Biochemist: The target is a type II toxin-antitoxin system RelE/ParE family toxin from Erysipelotrichales: MDLNYRILYTDSAIDDLDKILSYLSGYKNPFILIKLKHDIDENLERIRLHPKSHPVILKRHQYEYRKLIICHYIFVYFVDSANKEITIFRIFHELEDYQNRLGTTNDY

The starting binder is a nanobody, numbered sequentially along its chain: QLQLVESGGGLVQAGGSMRLSCAASGSFSRGQYGWHRQAPGKQRELVAAIVLILTSYDDSVKGRFTISRDNTKNTVYLQMNSLKVEDTAVYYCARSRGANYRPVYWGQGTQVTVSS

This is the structural model for those sequences.
């Protein structure tokens, strides 16, 4: 069986991503969404192979939260090595005060 | 309470195509859904997953299978093309949630049998 990690999303991360996609779908340039999807797919595949390759930005509730930058977005994730899982915790725009917002998120 | 019901399975010749459906009753959200399969004598394995527009596939099915969703019908699909005998399995639909990561809801499964 494949030893690669599977990718999961918190409900908050799904909401974050949905808002981003909805905002971008209002543009007349369809390349924006195509490029974003491609960049997300590529970067998620890399962290499946190397889950701890990005810097820790917060330690809370037994998890080390790591920062992955994709285009103009910051994907905050943590790794569960025992279960071979990577959880995307939140997705912020690079201009947001994500460290303050991360500290108030109640997702596990 | 979310319930998942798979349908669309059956007997198909190698090289053929089949589409599986996973109908959700209850709250059909923008959660993470996946198709898993379990062949005789083997452990259940994730085949494909979908979150919004993002999809992922096991290497054994890339290029042959496509996962999709129709939010107006509360349904997730698995389109299976170029079927091989080794694709024979019971296929299960599952929903995962958040940091609990593991599928929380499973369907009862639908048999797919690929004959040579």
């Amino acid at each position: 069986m494949d030893l690669n990690y599977r990718i999961l999303y918190t409900d908050s991360a799904i909401d974050d991503l949905d808002k981003i996609l909805s905002y971008l779908s209002g543009y007349k340039n369809p390349f924006i969404l195509i490029k974003l999807k491609h960049d997300i797919d590529e970067n998620l595949e890399r962290i499946r192979l190397h889950p701890k390759s990005h810097p820790v930005i917060l330690k809370r509730h037994q998890y080390e939260y790591r920062k992955l930058i994709i285009c103009h977005y910051i994907f905050v994730y943590f790794v569960d090595s025992a279960n071979k899982e990577i959880t995307i915790f939140r997705i912020f725009h690079e201009l947001e005060d994500y460290q303050n917002r991360l500290g108030t998120t109640n997702d596990y | 309470q979310l319930q998942l019901v798979e349908s669309g399975g059956g007997l198909v010749q190698a090289g053929g195509s089949m589409r599986l459906s996973c109908a959700a009753s209850g709250s059909f959200s923008r959660g993470q859904y996946g198709w898993h399969r379990q062949a005789p004598g083997k452990q259940r394995e994730l085949v494909a997953a979908i979150v919004l527009i993002l999809t992922s596939y096991d290497d054994s099915v890339k290029g042959r299978f496509t996962i999709s969703r129709d939010n107006t019908k509360n349904t997730v699909y698995l389109q299976m093309n170029s079927l091989k005998v080794e694709d024979t399995a019971v296929y299960y639909c599952a929903r995962s949630r958040g940091a609990n990561y593991r599928p929380v809801y499973w369907g009862q499964g639908t048999q797919v049998t690929v004959s040579s």

Structural biologist: Every structure and change in binding here is predicted, not measured.

Biochemist: What is the predicted effect on binding of changing the binder's Gln32 to Leu?

Structural biologist: None. In CDR1, glutamine hydrogen-bonds to the backbone of target Ile7 and Tyr9 and rests against Leu8. Leucine makes no lasting contact, but the binder shifts, and new backbone hydrogen bonds from its Ile53 and Ala99 to target Lys37 and Asp11 may compensate. The starting design remains our reference, the one to beat.

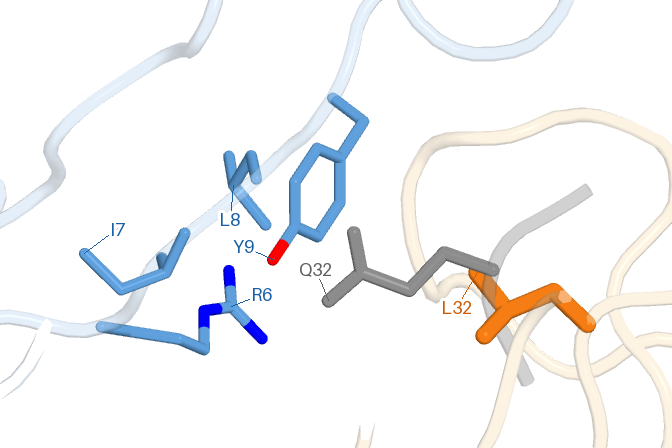
Gln32 to Leu, with the old side chain gray, the new one orange, and target Arg6, Ile7, Leu8 and Tyr9 blue. The close-ups each come from a single predicted structure, whose polar contacts are dashed; only those that persist from model to model count as bonds in the text.

Biochemist: Would you expect Arg97 to Tyr, in CDR3, to loosen the binder's hold?

Structural biologist: No, the predicted hold is about the same. Arginine's salt bridge to target Asp11 disappears and tyrosine finds no steady partner, so that bridge seems to contribute little. The reference keeps arginine.

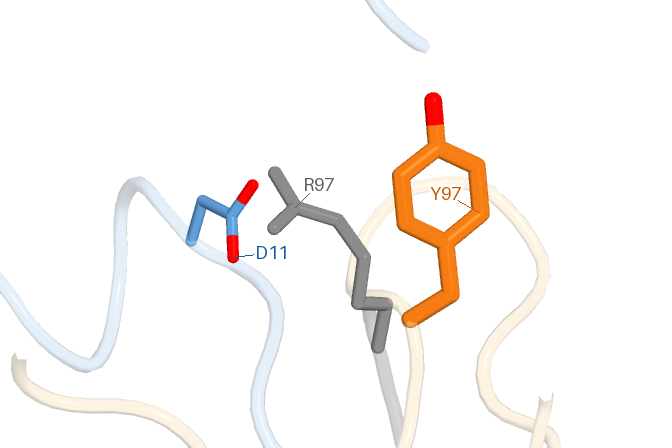
Arg97 to Tyr, shown with target Asp11.

Biochemist: Is the Leu54 to Phe mutant, in CDR2, a poorer binder than the reference?

Structural biologist: No, it is modelled as equivalent. Both side chains lie against target Leu17, Lys37 and Ile40. This helical patch apparently accepts a larger hydrophobic group without rewarding it, and leucine stays.

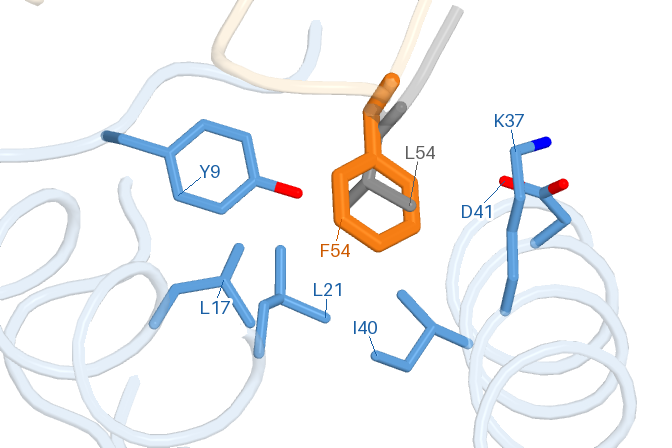
Leu54 to Phe, with target Leu17, Lys37 and Ile40.

Biochemist: Is Leu54 to Tyr an improvement over the reference?

Structural biologist: No, it is predicted to be a large step backward. The mutant cannot be placed reliably on the target, so there are no new contacts to read. Since phenylalanine is tolerated, I suspect the added hydroxyl, which is costly to bury without a hydrogen-bond partner.

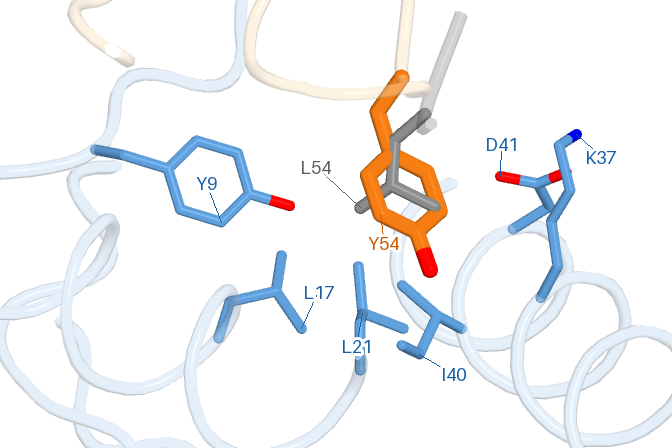
Leu54 to Tyr, with target Leu17, Lys37 and Ile40.

Biochemist: Is Leu52 to Phe, also in CDR2, worse at binding than the reference?

Structural biologist: No, it is predicted to be better. The ring meets the same helical target residues as leucine, Ile14, Leu17, Asp18 and Leu21, and probably covers that largely hydrophobic surface more fully. Target Ile14 trades contact with binder Val51 for Arg30 and Gln32, and binder Ile53 gains a backbone hydrogen bond to target Lys37. This mutant becomes the reference.

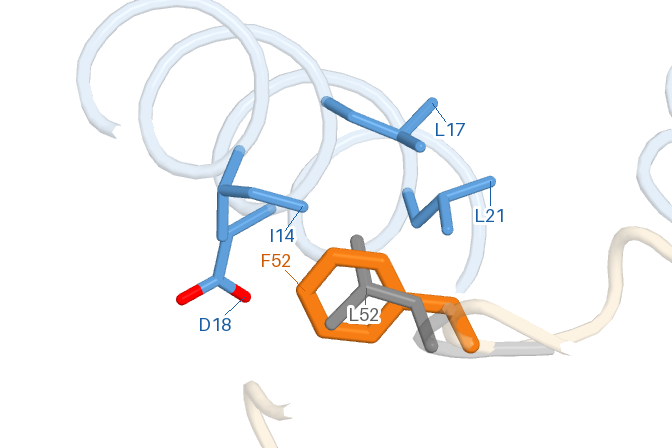
Leu52 to Phe, with target Ile14, Leu17, Asp18 and Leu21.

Biochemist: Give me a verdict on the computed effect of Tyr101 to Gly, in CDR3.

Structural biologist: Improvement. Tyrosine only grazes target Arg6 and Glu85, and glycine only grazes Leu8 and Tyr9. However, binder Arg102 gains a salt bridge to target Asp80, while binder Arg30 and Gln32 leave target Ile14. Less bulk and a more flexible backbone may let the loop position that arginine better. Gly101 joins Phe52 in the reference.

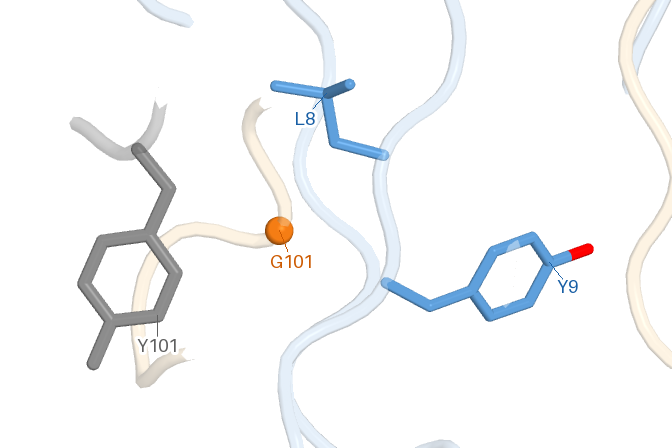
Tyr101 to Gly, with the old binder laid onto the new pose beside target Leu8 and Tyr9.

Biochemist: Would Ala99 to Ser, in the same loop, weaken the hold?

Structural biologist: No, the expected hold is essentially unchanged. Alanine brushes target Thr10, whereas serine sits against target Tyr108. That new loop contact brings no evident benefit, so alanine stays.

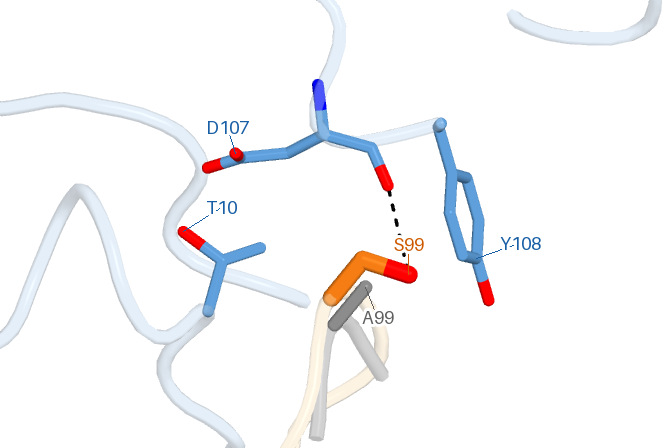
Ala99 to Ser, with target Thr10, Asp107 and Tyr108.

Biochemist: Does Asn100 to Phe, next door, make a poorer binder?

Structural biologist: Yes, a far poorer one by prediction. Asparagine has only glancing contact with target Leu8 and Thr87, and the mutant has no trustworthy bound arrangement. The ring may lack room, but the contacts do not establish a cause.

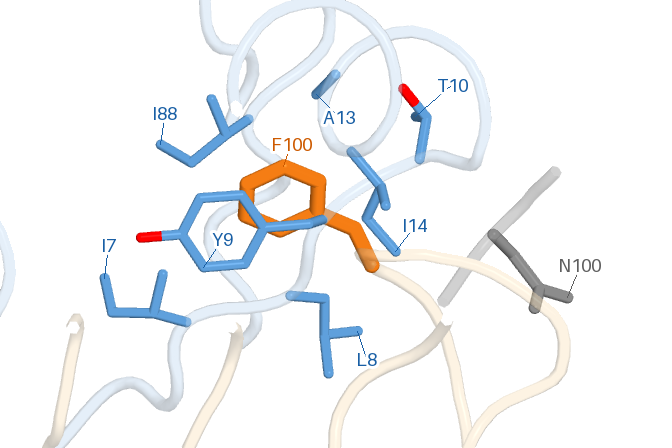
Asn100 to Phe, laid onto the earlier design's pose, with target residues including Leu8, Tyr9 and Ile88.

Biochemist: Does Gln32 to Arg improve on the reference?

Structural biologist: No, predicted binding falls sharply. Arginine keeps the hydrogen bond to the backbone of target Tyr9, lies against Ile14 instead of Tyr9, and adds a salt bridge to Asp11. Meanwhile, binder Arg102 loses its bridge to target Asp80. Accommodating the long, charged side chain may cost more elsewhere than it gains locally.

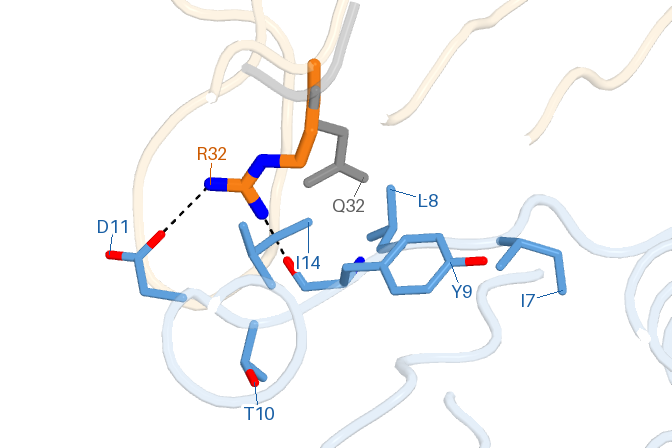
Gln32 to Arg, with target Tyr9, Asp11 and Ile14.

Biochemist: Does Phe52 to Val bind worse than the reference?

Structural biologist: Yes, it is computed to be much worse. Valine reaches target Leu17 and Leu21 but no longer Ile14 or Asp18. Binder Ile53 and Thr55 lose hydrogen bonds to target Lys37, and binder Gln32 loses its packing against target Tyr9. A large side chain here seems to help seat the surrounding interface.

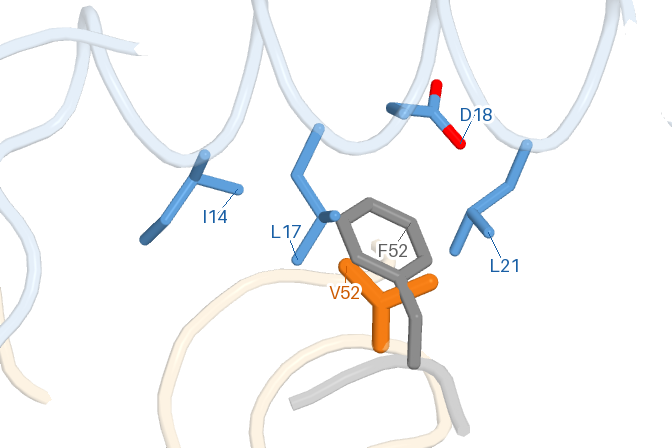
Phe52 to Val, with target Ile14, Leu17, Asp18 and Leu21.

Biochemist: Sum up the predicted consequence of Gln32 to Met.

Structural biologist: Decline. Methionine touches target Leu8 but gives up glutamine's packing and backbone hydrogen bond with target Tyr9. A polar amide probably suits that strand better. Leucine's neutral result comes in the starting design and with a shifted pose, so the cost of losing the bond may depend on context.

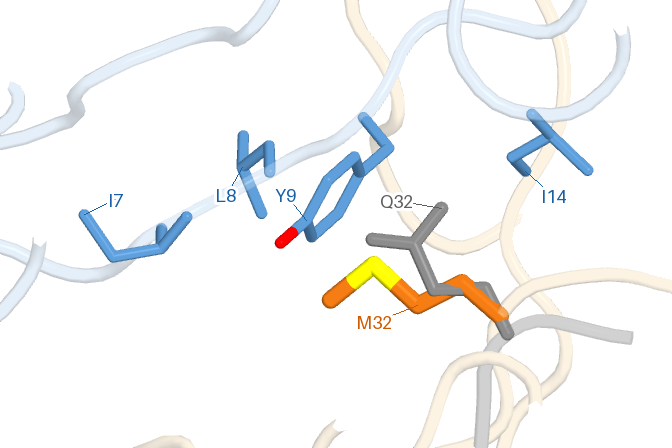
Gln32 to Met, with target Ile7, Leu8, Tyr9 and Ile14.

Biochemist: Would you expect Val51 to Thr, in CDR2, to loosen the hold?

Structural biologist: Yes, the predicted hold loosens greatly. Valine rests against target Tyr9, while the mutant yields no dependable placement. Threonine has nearly the same shape, with a hydroxyl replacing a methyl, so polarity is the likely problem.

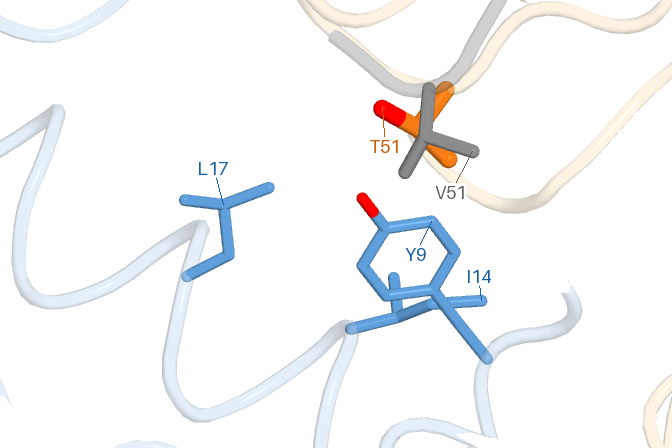
Val51 to Thr, with target Tyr9, Ile14 and Leu17.

Biochemist: Is the Asp58 to Leu mutant a poorer binder than the reference?

Structural biologist: No, the prediction makes them equivalent. Either side chain at this CDR2 position only skims target Asn4, suggesting that its charge matters little. Binder Asn100 picks up contact with target Tyr108, but the substitution is not kept.

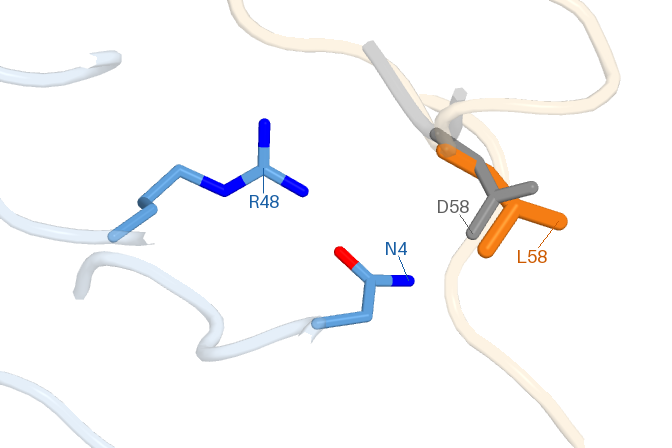
Asp58 to Leu, with target Asn4 and Arg48.

Biochemist: Is Arg102 to Asn, in CDR3, an improvement?

Structural biologist: No, it is a step backward in modelled binding. Arginine forms salt bridges with Asp80 and Glu85 on the target's strands. Shorter, neutral asparagine scarcely reaches Glu85, and a new bridge from binder Asp59 to target Arg48 apparently fails to cover the loss.

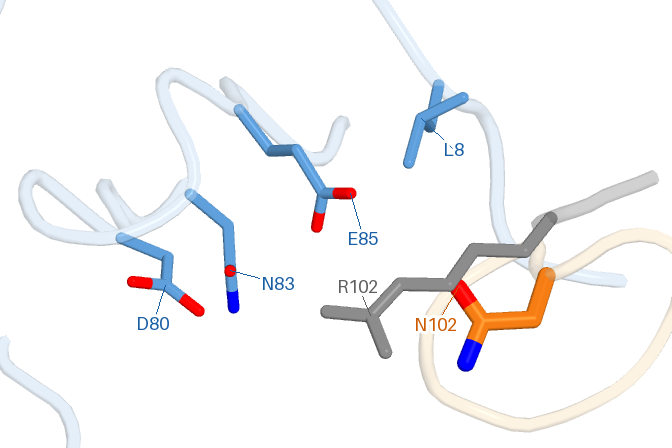
Arg102 to Asn, with target Asp80, Asn83 and Glu85.

Biochemist: Is Arg97 to His worse at binding?

Structural biologist: No, they are predicted to be comparable. In this reference, arginine has only marginal contact with target Asp11, as does histidine. As with tyrosine, the position looks tolerant, and the reference stands.

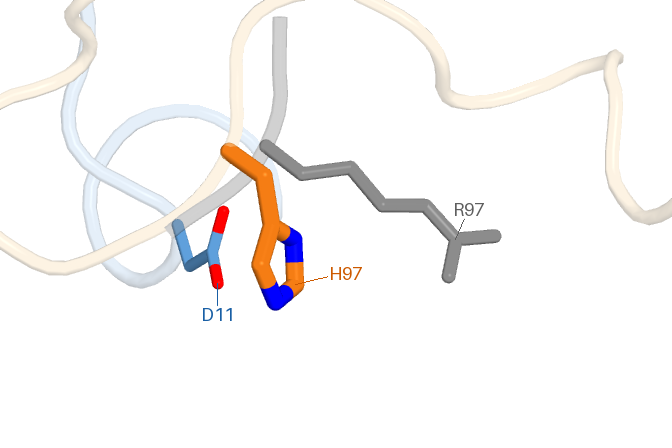
Arg97 to His, with target Asp11.

Biochemist: What is your prediction for Phe52 to Tyr?

Structural biologist: Decline. Tyrosine keeps the ring's contacts and adds a hydrogen bond to target Asp18, but binder Ile53 loses contact with target Leu21. The new bond may not repay the disturbed packing and the cost of stripping water from the hydroxyl.

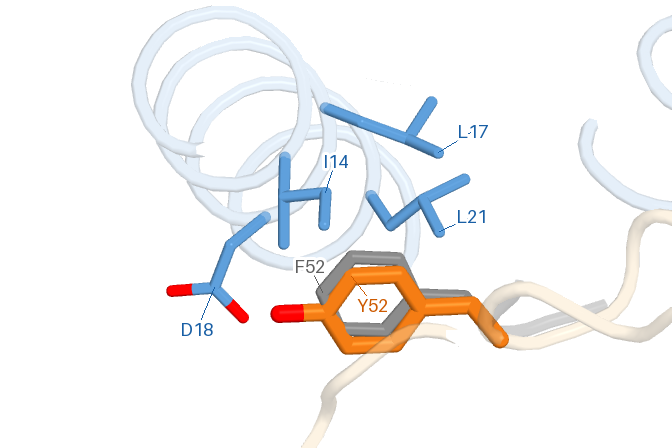
Phe52 to Tyr, with target Ile14, Leu17, Asp18 and Leu21.

Biochemist: Should Leu54 to His loosen the hold?

Structural biologist: Yes, severely, according to the prediction. Leucine sits against target Leu17, Lys37 and Ile40, whereas histidine gives no convincing complex. Like tyrosine, it probably brings too much polarity to this patch.

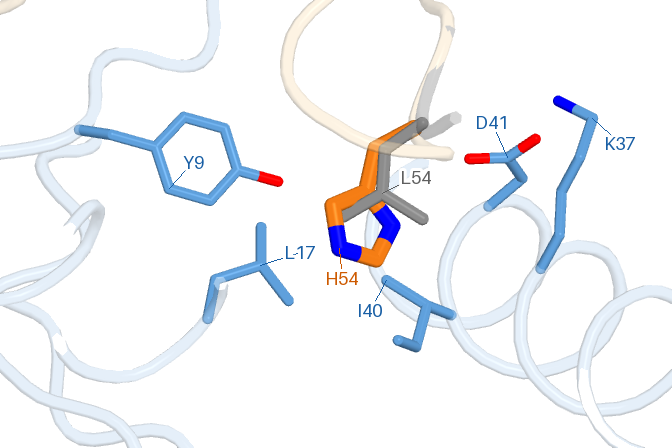
Leu54 to His, laid onto the earlier design's pose, with target Leu17, Lys37 and Ile40.

Biochemist: Does Ser29 to Tyr, in CDR1, give a poorer binder?

Structural biologist: No, it is predicted to give a better one. Serine has no stable target contact, and tyrosine only brushes target Asp18. The benefit may be indirect: binder Arg30 and Gln32 regain contact with target Ile14, and binder Asn100 settles against target Tyr108. Tyr29 enters the reference.

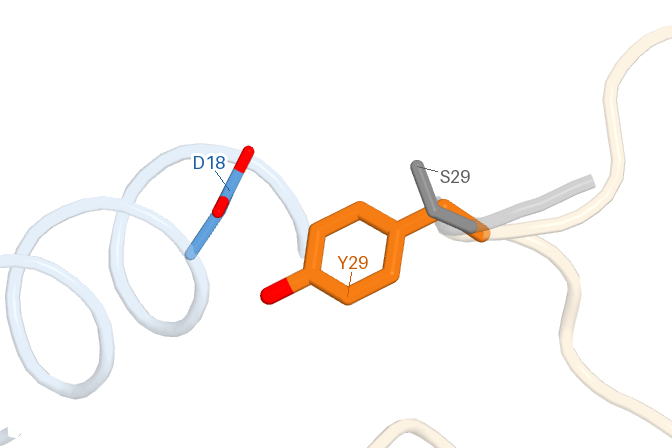
Ser29 to Tyr, with target Asp18.

Biochemist: Is Leu54 to Ala an improvement over that reference?

Structural biologist: No, it is a large step backward in predicted binding, and the binder's placement becomes uncertain. A lone methyl group presumably cannot fill leucine's space against target Leu17, Lys37 and Ile40, so size seems to matter along with hydrophobicity.

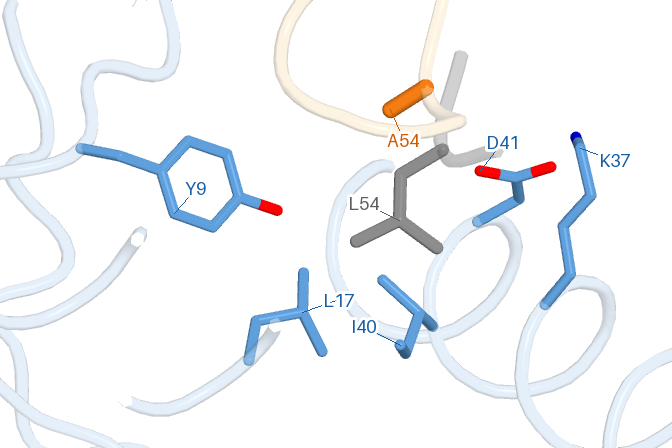
Leu54 to Ala, with target Leu17, Lys37 and Ile40.

Biochemist: Which design comes out best overall?

Structural biologist: The one combining Leu52 to Phe, Tyr101 to Gly and Ser29 to Tyr. It is predicted to bind far better than the start, with a confidently modelled interface. Its sequence is: QLQLVESGGGLVQAGGSMRLSCAASGSFYRGQYGWHRQAPGKQRELVAAIVFILTSYDDSVKGRFTISRDNTKNTVYLQMNSLKVEDTAVYYCARSRGANGRPVYWGQGTQVTVSS

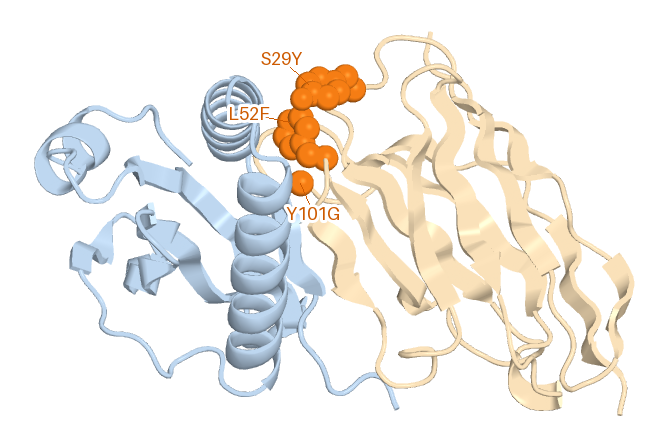
The final complex, with the target pale blue, the binder pale orange, and side chains that differ from the start as orange spheres.

Biochemist: So what does this target want from a binder?

Structural biologist: The predictions favor a hydrophobic CDR2: valine at 51 against target Tyr9, phenylalanine at 52 across the helical surface from Ile14 to Leu21, and leucine or phenylalanine at 54 against Leu17, Lys37 and Ile40. Around that core, they favor glutamine at 32, bonding to the backbone of target Tyr9, and arginine at 102, pairing with target Asp80 and Glu85. Binder Gly101 and Tyr29 seem to help through their neighbors, while positions 58, 97 and 99 tolerate the substitutions tried.

They argue against polar groups at binder positions 51, 52 and 54, small side chains at 52 and 54, phenylalanine at 100, arginine or methionine at 32, and removing the charge at 102. An extra hydrogen bond or salt bridge is no guarantee of better predicted binding when other contacts give way.